The starting design is a 119-residue nanobody modelled against L-rhamnose mutarotase from Christensenella. All structures and effects described here are predictions, and none rests on a binding measurement. Residues are numbered sequentially along each chain, without an antibody numbering scheme.

Target sequence: MQRVFMKMQVKPGGEKEYVRRHALLMNREADGNATPEELELCRETWRVHKEAGIRNYSIFMIGTALYAYFEAEDYQKTLDIITKSEAGQRWQSYMDGFLVQEDGVPVMEVCVEPVFFME

Starting nanobody: QVKLEESGGGLVQAGRSLRLSCAASEHLPSFYKMGWFRQAPGKERESVAVINWYDGKTSYADSVKGRFTISRDNAKKTLYLQMNSLKPEDTAVYYCAAFVGWLGPRRSWGQGTQVTVSS

This is the structural model for those sequences.
């Protein structure tokens, strides 16, 4: 079991929309403004993440900083499955504009070796 | 192993045009984004143009907007850069880059192709 931690950053002003779109993934529509296309994308994205073996996935926001945690048996294989899927590519494109980027890609830091954990 | 091969560089007079190509190896997986970057002598590498492989959305450096056009051929897995109205300031080594998935910094770079614009 690999424990994966990622740090990203939402663009200033995009915080509420970032939260809203992830609420759609959790099937927690807040205001009924989601389009049928957004709802279908969210359902398919959820399905692909589960099928790829993502477990205990949490995202936290402090200011504009995003801190994500998930578990997977083989996170590289899990990411490859998601990245190659149509839903994964649509979700990446859908969220791309809300993330701080360098050279056209989201800035992110990835760590796969926790200093401490307790079962 | 992923391999990118640039071609189309050379020496050209200011005001003229060049078209760069970047062919991916037979083992290149699905892309998140591809792009062109450049590095002039004594300067840091900078983004020139990026295309989202899924939806075709493009972005350009301000210095090349209206003059350069990034495009792709999905069937051939080939990236293009049409460079019109070339200026001496465009002189640089141009690099093709492929970014596979947003959840891991899997970046592949070509070896670069020299573009030299004479006044």
């Amino acid at each position: 079991m690999q424990r994966v931690f990622m740090k990203m950053q939402v663009k200033p002003g995009g915080e509420k929309e970032y939260v809203r779109r992830h609420a759609l993934l959790m099937n927690r529509e807040a205001d009924g403004n989601a389009t049928p296309e957004e709802l279908e994308l969210c359902r398919e994205t959820w399905r692909v993440h589960k099928e790829a073996g993502i477990r205990n996935y949490s995202i936290f926001m402090i200011g504009t900083a995003l801190y994500a945690y998930f578990e997977a048996e083989d996170y590289q294989k899990t990411l490859d499955i998601i990245t190659k899927s149509e839903a994964g590519q649509r979700w990446q494109s859908y969220m791309d504009g809300f993330l701080v980027q360098e050279d056209g890609v989201p800035v992110m830091e990835v760590c796969v070796e926790p200093v401490f954990f307790m079962e | 192993q992923v391999k990118l091969e640039e071609s189309g560089g050379g020496l050209v007079q200011a005001g003229r045009s060049l078209r760069l190509s970047c062919a991916a190896s037979e083992h290149l997986p699905s892309f998140y984004k591809m792009g062109w970057f450049r590095q002039a002598p004594g300067k840091e590498r900078e983004s020139v143009a990026v295309i989202n492989w899924y939806d075709g959305k493009t972005s350009y450096a301000d210095s090349v907007k209206g003059r350069f056009t990034i495009s792709r051929d999905n069937a051939k897995k080939t990236l293009y850069l049409q460079m019109n109205s070339l200026k001496p300031e465009d002189t640089a080594v141009y690099y093709c880059a492929a970014f596979v998935g947003w959840l891991g910094p899997r970046r592949s770079w070509g070896q670069g192709t020299q573009v030299t614009v004479s006044s």

The nanobody sits across a helical face of the target and an adjoining loop. In CDR1, Tyr32 rests on target Gln92, Asp96 and Pro106 and hydrogen-bonds to Asp96, while Lys33 forms a salt bridge with Asp96 and bonds to Gln101 and the Gly104 backbone. CDR2 residue Tyr54 covers target Gln89, Arg90 and Ser93. From CDR3, Phe99 meets target Val105, Trp102 meets Gln92 and Leu99, Leu103 meets Leu79, and Arg106 pairs with Asp80. Each mutant is compared with its parent, the best design up to that point.

## Phenylalanine at 102

Phenylalanine in place of Trp102, in CDR3, leaves predicted binding about the same. The smaller ring keeps the contacts with target Gln92 and Leu99 and adds Met95, Asp96 and Pro106, while its backbone bonds to Gln92. Either nonpolar aromatic seems adequate in this pose, and the parent stays.

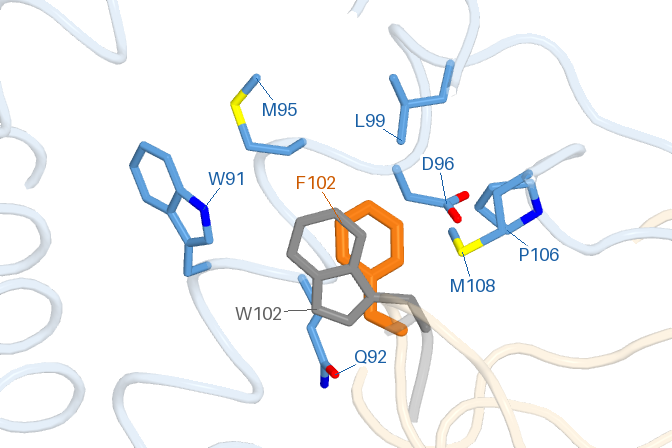
Phenylalanine (orange) in place of binder Trp102 (gray), with target residues in blue, including Gln92, Met95 and Leu99. In every panel, a dashed line is a polar contact in that particular model; only those that persist from model to model count as bonds in the text.

## Threonine at 32

With threonine in place of Tyr32, in CDR1, the nanobody is predicted to bind much worse. No reliable pose emerges. Threonine keeps a hydroxyl but is probably too short to cover target Gln92 and Pro106 and bond to Asp96 as tyrosine does.

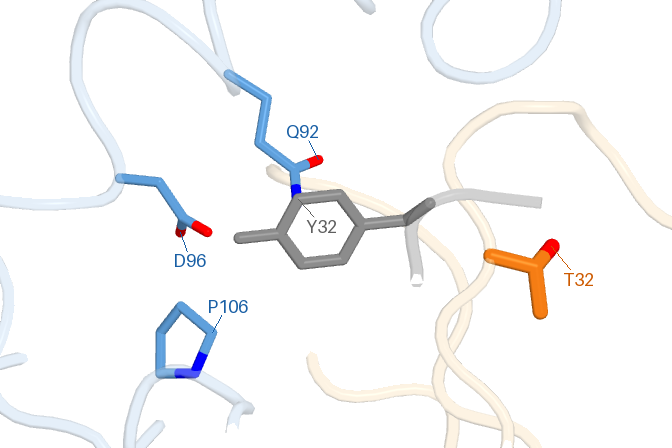
Threonine in place of binder Tyr32, near target Gln92, Asp96 and Pro106.

## Aspartate at 54

Aspartate in place of CDR2 residue Tyr54 is computed to be strongly unfavorable, and the model cannot place the mutant with confidence. Tyrosine lays a broad ring over target Gln89, Arg90 and Ser93. A short carboxylate presumably cannot replace that surface, even with an arginine nearby.

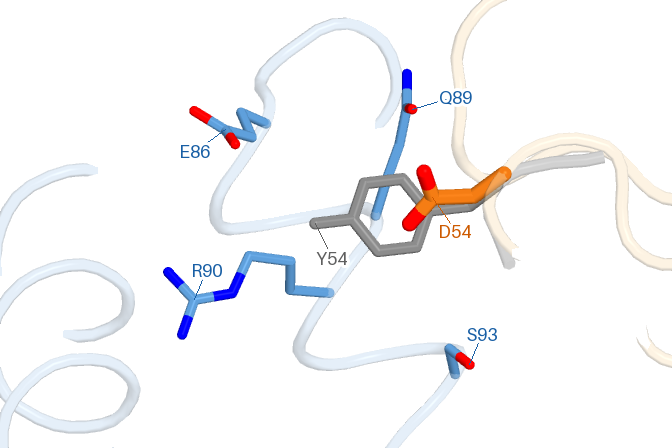
Aspartate in place of binder Tyr54, overlaid on the parent's pose beside target Glu86, Gln89, Arg90 and Ser93.

## Arginine at 52

Arginine in place of Asn52, in CDR2, gives a better predicted binder. Asparagine only grazes target Ser93, whereas arginine lies against it and forms a salt bridge with Asp96. Length and positive charge likely both suit this acidic spot. Binder Tyr32 also picks up target Val105, and binder Pro105 meets Met108. This mutant becomes the parent.

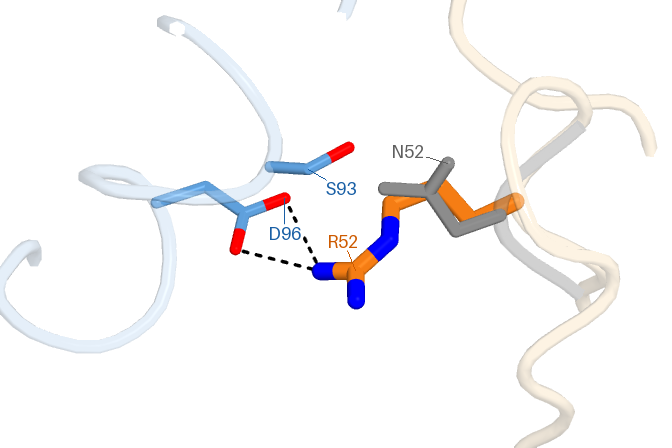
Arginine in place of binder Asn52, with target Ser93 and Asp96.

## Serine at 29 and asparagine at 100

This mutant has serine in place of Pro29 in CDR1 and asparagine in place of Val100 in CDR3, and it is predicted to bind better. Neither original residue has a consistent target contact. Ser29 now makes a backbone hydrogen bond to target Gln89, as does binder Phe31, and Asn100 rests on target Leu79 with a backbone bond to Thr83. Binder Tyr32 trades target Val105 and Pro106 for a bond to the Gln92 backbone.

Removing proline frees a backbone amide and may let CDR1 settle against the helix, but the two contributions cannot be separated. Both substitutions are carried forward.

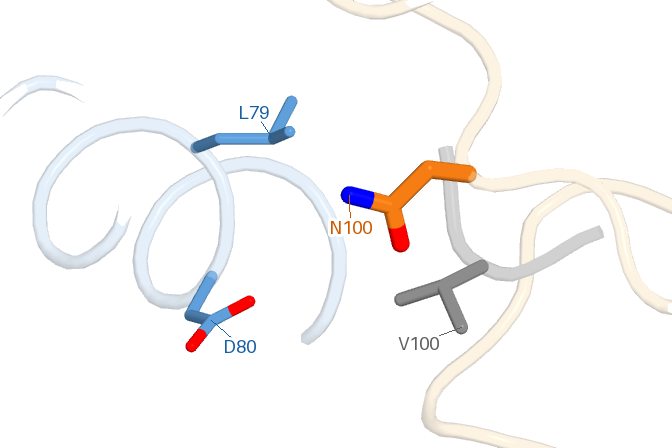
Asparagine in place of binder Val100, near target Leu79 and Asp80.

## Glycine at 100 and serine at 101

Glycine in place of Asn100, combined with serine in place of Gly101, makes the nanobody far less likely to bind, by the model. CDR3 position 100 loses target Leu79 and Thr83. Ser101 takes over a hydrogen bond to Thr83, but binder Ser30 leaves target Lys84. Moving the glycine along by one position may change the shape the loop prefers. The parent is retained.

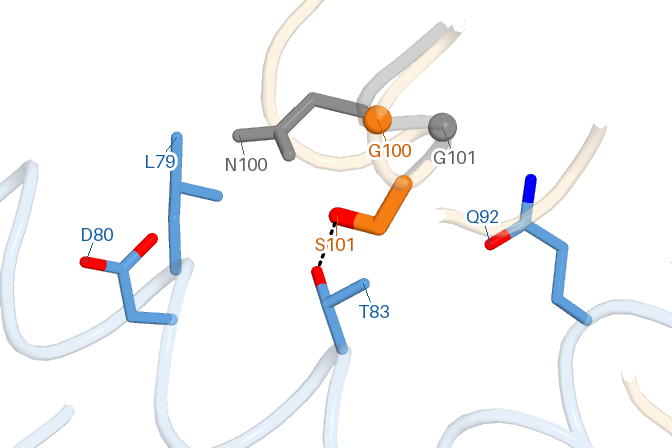
Glycine and serine in place of binder Asn100 and Gly101, with target Leu79, Asp80, Thr83 and Gln92.

## Tyrosine at 29 and serine at 52

With tyrosine in place of Ser29 and serine in place of Arg52, the mutant is a poorer predicted binder. Tyr29 keeps the CDR1 backbone bond to target Gln89, but Ser52 in CDR2 is too short for more than a glancing contact with Asp96. Binder Phe31 and Tyr32 also lose their bonds to target Gln89 and Gln92, respectively. The missing salt bridge is a plausible cause, though the tyrosine may contribute.

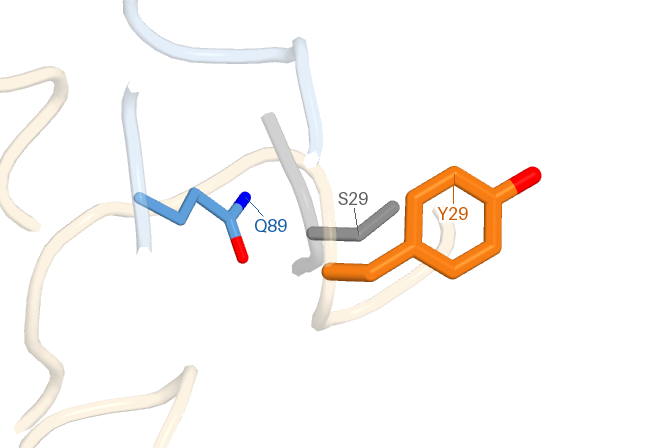
Tyrosine in place of binder Ser29, beside target Gln89.

## Tyrosine at 102

Tyrosine in place of CDR3 residue Trp102 is computed to be unfavorable. In this parent, tryptophan contacts target Gln92. Tyrosine keeps that contact, reaches Ile82, Gly88 and Trp91, and hydrogen-bonds to His49. Elsewhere, however, binder Arg52 loses target Asp96, Lys33 loses Gln101, and Tyr32 loses its bond to the Gln92 backbone. Accommodating the polar hydroxyl may shift the nanobody at the expense of these interactions.

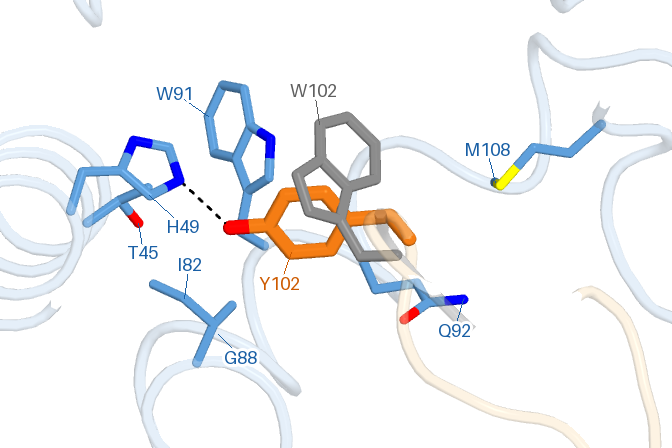
Tyrosine in place of binder Trp102, among target His49, Ile82, Trp91 and Gln92.

## Glutamate at 30 and methionine at 107

Predicted binding is essentially unchanged by glutamate in place of Ser30, in CDR1, together with methionine in place of Arg107, in CDR3. Glu30 adds a salt bridge to the existing contact with target Lys84, and position 107 goes from marginal contact to nothing persistent. Binder Leu103 loses target Met6 and Tyr75. The new charge pair may be worth little or may be offset by those losses, and neither substitution is kept.

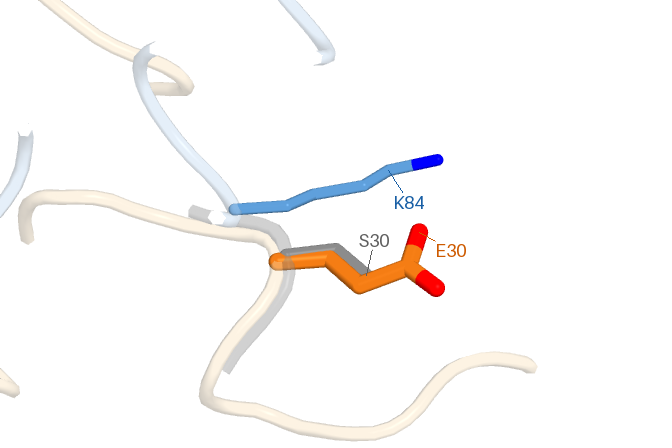
Glutamate in place of binder Ser30, next to target Lys84.

## Methionine at 103

A mutant with methionine in place of Leu103, in CDR3, is predicted to bind about as well as the parent. Leucine contacts target Met6 and Phe70, with a backbone bond to Tyr75, while methionine rests on Tyr57 instead. The site appears to accept either hydrophobic chain, and leucine remains.

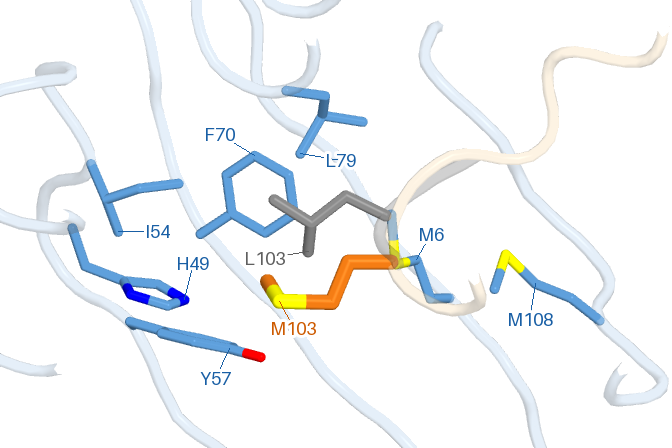
Methionine in place of binder Leu103, with target Met6, Tyr57 and Phe70.

## Asparagine at 33 and tyrosine at 103

Asparagine in place of Lys33 and tyrosine in place of Leu103 together yield a much poorer predicted binder, with no dependable pose. In CDR1, asparagine lacks the charge and reach with which lysine engages target Asp96, Gln101 and Gly104. In CDR3, tyrosine may be too bulky for the space by target Met6 and Phe70. Either could account for the result.

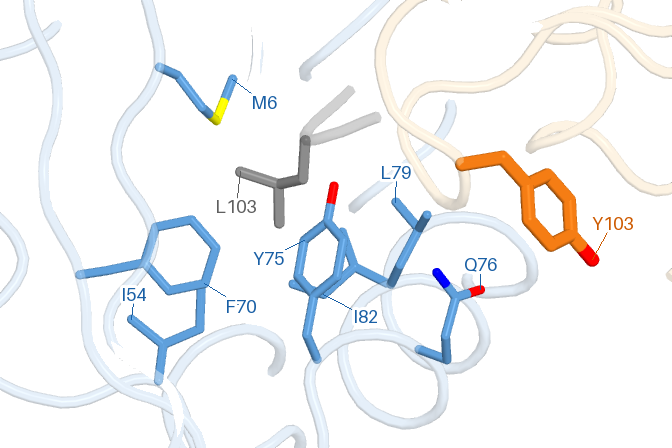
Tyrosine in place of binder Leu103, overlaid on the parent's pose near target Met6, Phe70 and Tyr75.

## Threonine at 30 and glutamate at 52

The model makes binding far less likely with threonine in place of Ser30 and glutamate in place of Arg52. Thr30 in CDR1 loses target Lys84. Glu52 in CDR2 still rests on Ser93, but puts a negative charge where arginine pairs with Asp96, and neighboring CDR1 bonds to target Gln89, Gln92 and Gln101 disappear. Repulsion would fit the other results at position 52, although the glutamate is not tested alone.

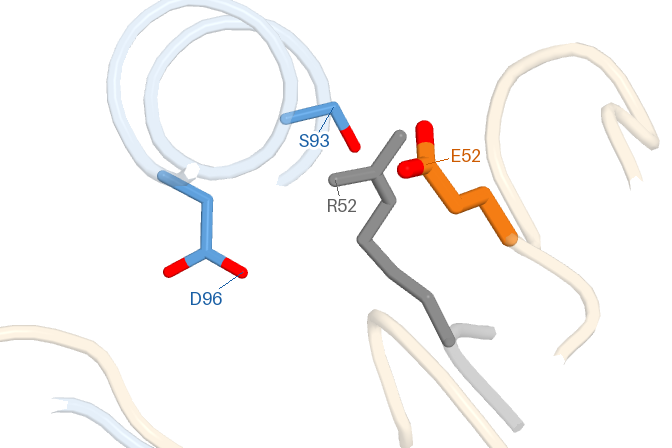
Glutamate in place of binder Arg52, with target Ser93 and Asp96.

## Valine at 100 and 101

With valine in place of both Asn100 and Gly101, in CDR3, the nanobody is predicted to bind worse. Val100 lies on target Leu79 and Thr83, and Val101 adds packing on Ile82, Thr83 and Gln92, where glycine makes little contact. Yet binder Ser30 loses target Lys84, and Lys33 loses Gln101. Both mutants lacking Gly101 are unfavorable, suggesting that the loop needs its flexibility, but both also remove Asn100.

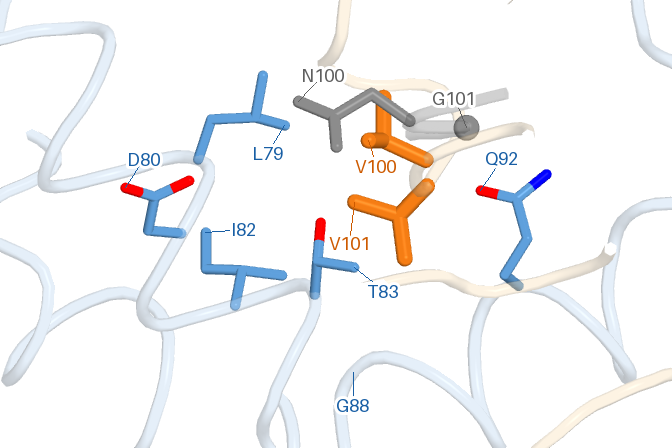
Valine in place of binder Asn100 and Gly101, against target Leu79, Ile82, Thr83 and Gln92.

## Glutamine at 102

Glutamine in place of Trp102 produces a poorer predicted binder. This CDR3 residue keeps target Gln92 and gains Ile82, but binder Tyr32, Lys33 and Arg52 lose the same interactions as with tyrosine here. Since phenylalanine is tolerated, albeit in an earlier parent, the position seems to prefer a ring without a polar tip.

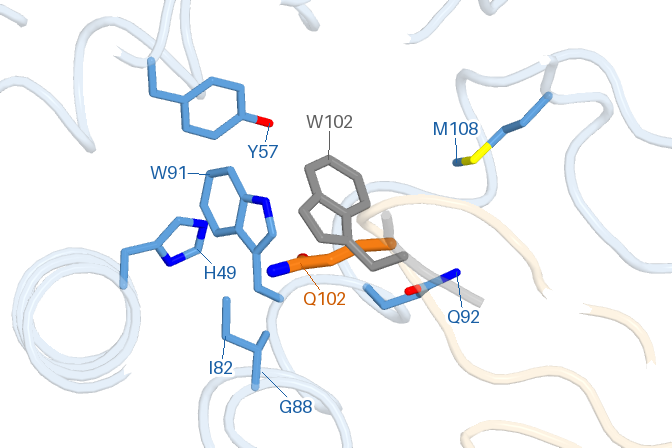
Glutamine in place of binder Trp102, near target Ile82, Trp91 and Gln92.

## Glutamine at 106

Glutamine in place of Arg106, in CDR3, is computed to be roughly neutral. In this parent the arginine only skims target Gln76, and glutamine is similarly loose against Gln76 and Leu79, so there is probably little to lose. A new salt bridge between binder Glu26 and target Lys84 brings no clear gain, and the parent stands.

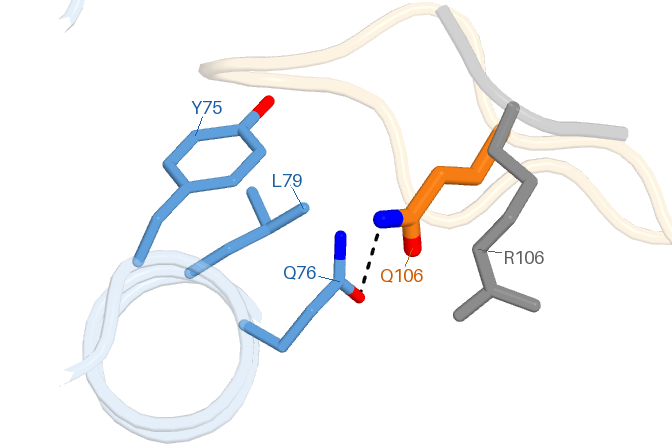
Glutamine in place of binder Arg106, beside target Gln76 and Leu79.

## Valine at 32 and 103

When valine stands in place of both Tyr32 in CDR1 and Leu103 in CDR3, the mutant is predicted to bind much worse. Its placement on the target is uncertain. Valine lacks the ring and hydroxyl that Tyr32 presents to target Gln92 and Asp96, and has less reach than leucine toward Met6 and Phe70. The earlier threonine mutant suggests that losing Tyr32 is enough, leaving the effect of Val103 unknown.

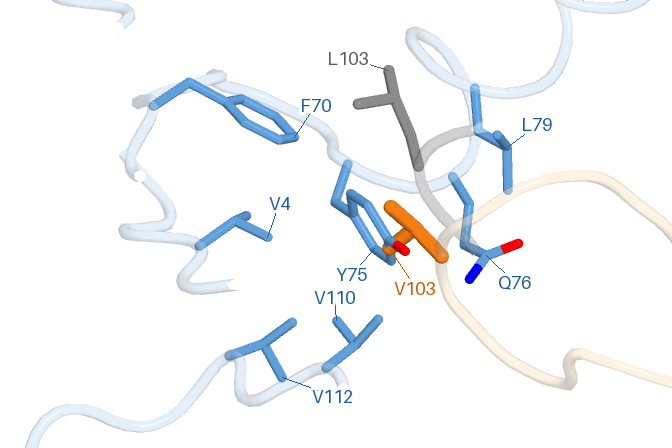
Valine in place of binder Leu103, overlaid on the parent's pose near target Phe70, Tyr75 and Leu79.

## Serine at 105

Serine in place of Pro105, in CDR3, is computed to be favorable. Proline packs against target Met108 and Val110, which serine only brushes, so local contacts do not explain the gain. Elsewhere, binder Gly101 gains a backbone bond to target Asp80, Trp102 reaches Leu79, and Tyr32 recovers Pro106, although Tyr32 and Trp102 lose hydrogen bonds to Gln92. Releasing the proline constraint may let the loop seat itself differently. The substitution is kept.

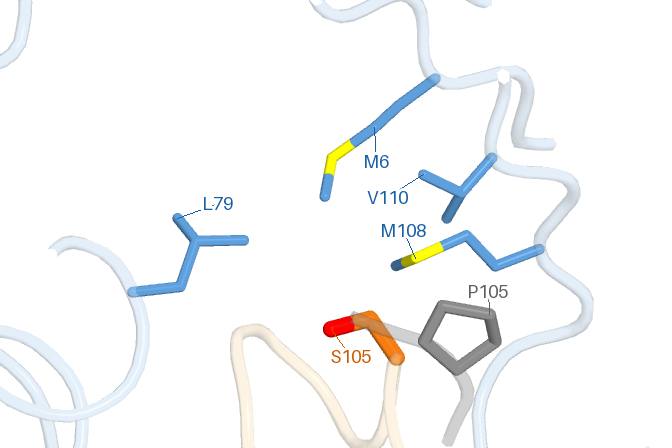
Serine in place of binder Pro105, with target Met6, Leu79, Met108 and Val110.

## The final design

The best design carries Ser29, Arg52, Asn100 and Ser105. It is predicted to bind much better than the starting nanobody, and its interface is modelled with confidence.

Final sequence: QVKLEESGGGLVQAGRSLRLSCAASEHLSSFYKMGWFRQAPGKERESVAVIRWYDGKTSYADSVKGRFTISRDNAKKTLYLQMNSLKPEDTAVYYCAAFNGWLGSRRSWGQGTQVTVSS

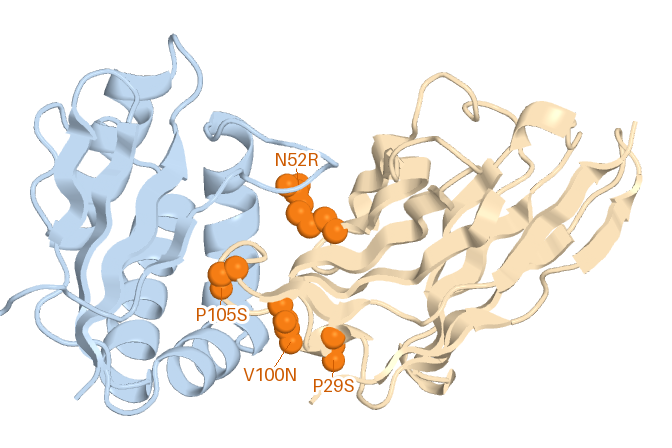
The final complex, with the target in pale blue, the binder in pale orange and side chains that differ from the start as orange spheres.

## What the target wants from a binder

The predictions favor a binder centered on the helical surface from target Gln89 to Asp96. Binder positions 32 and 54 call for large aromatics: Tyr32 covers target Gln92 and bonds to Asp96, and Tyr54 covers Gln89, Arg90 and Ser93. Position 52 favors a long, positive side chain that reaches Asp96. Lys33, which bonds to the target Gly104 backbone, is worth keeping, though it is never changed alone.

In CDR3, the model favors a nonpolar aromatic at 102, where the final tryptophan lies among target His49, Leu79, Ile82, Trp91 and Gln92. Leucine or methionine suits 103, with the final leucine against target Leu99, Pro106 and Met108. Serine is preferred to proline at 105. Ser29, Asn100 and Gly101 are also favored, though the evidence comes from paired substitutions.

The predictions argue against short side chains at 32 and 54, a short or acidic residue at 52, a polar tip at 102, and replacing Asn100 and Gly101 together. Extra local contacts tend not to improve predicted binding when they come at the cost of the CDR1 and CDR2 interactions around target Gln92 and Asp96.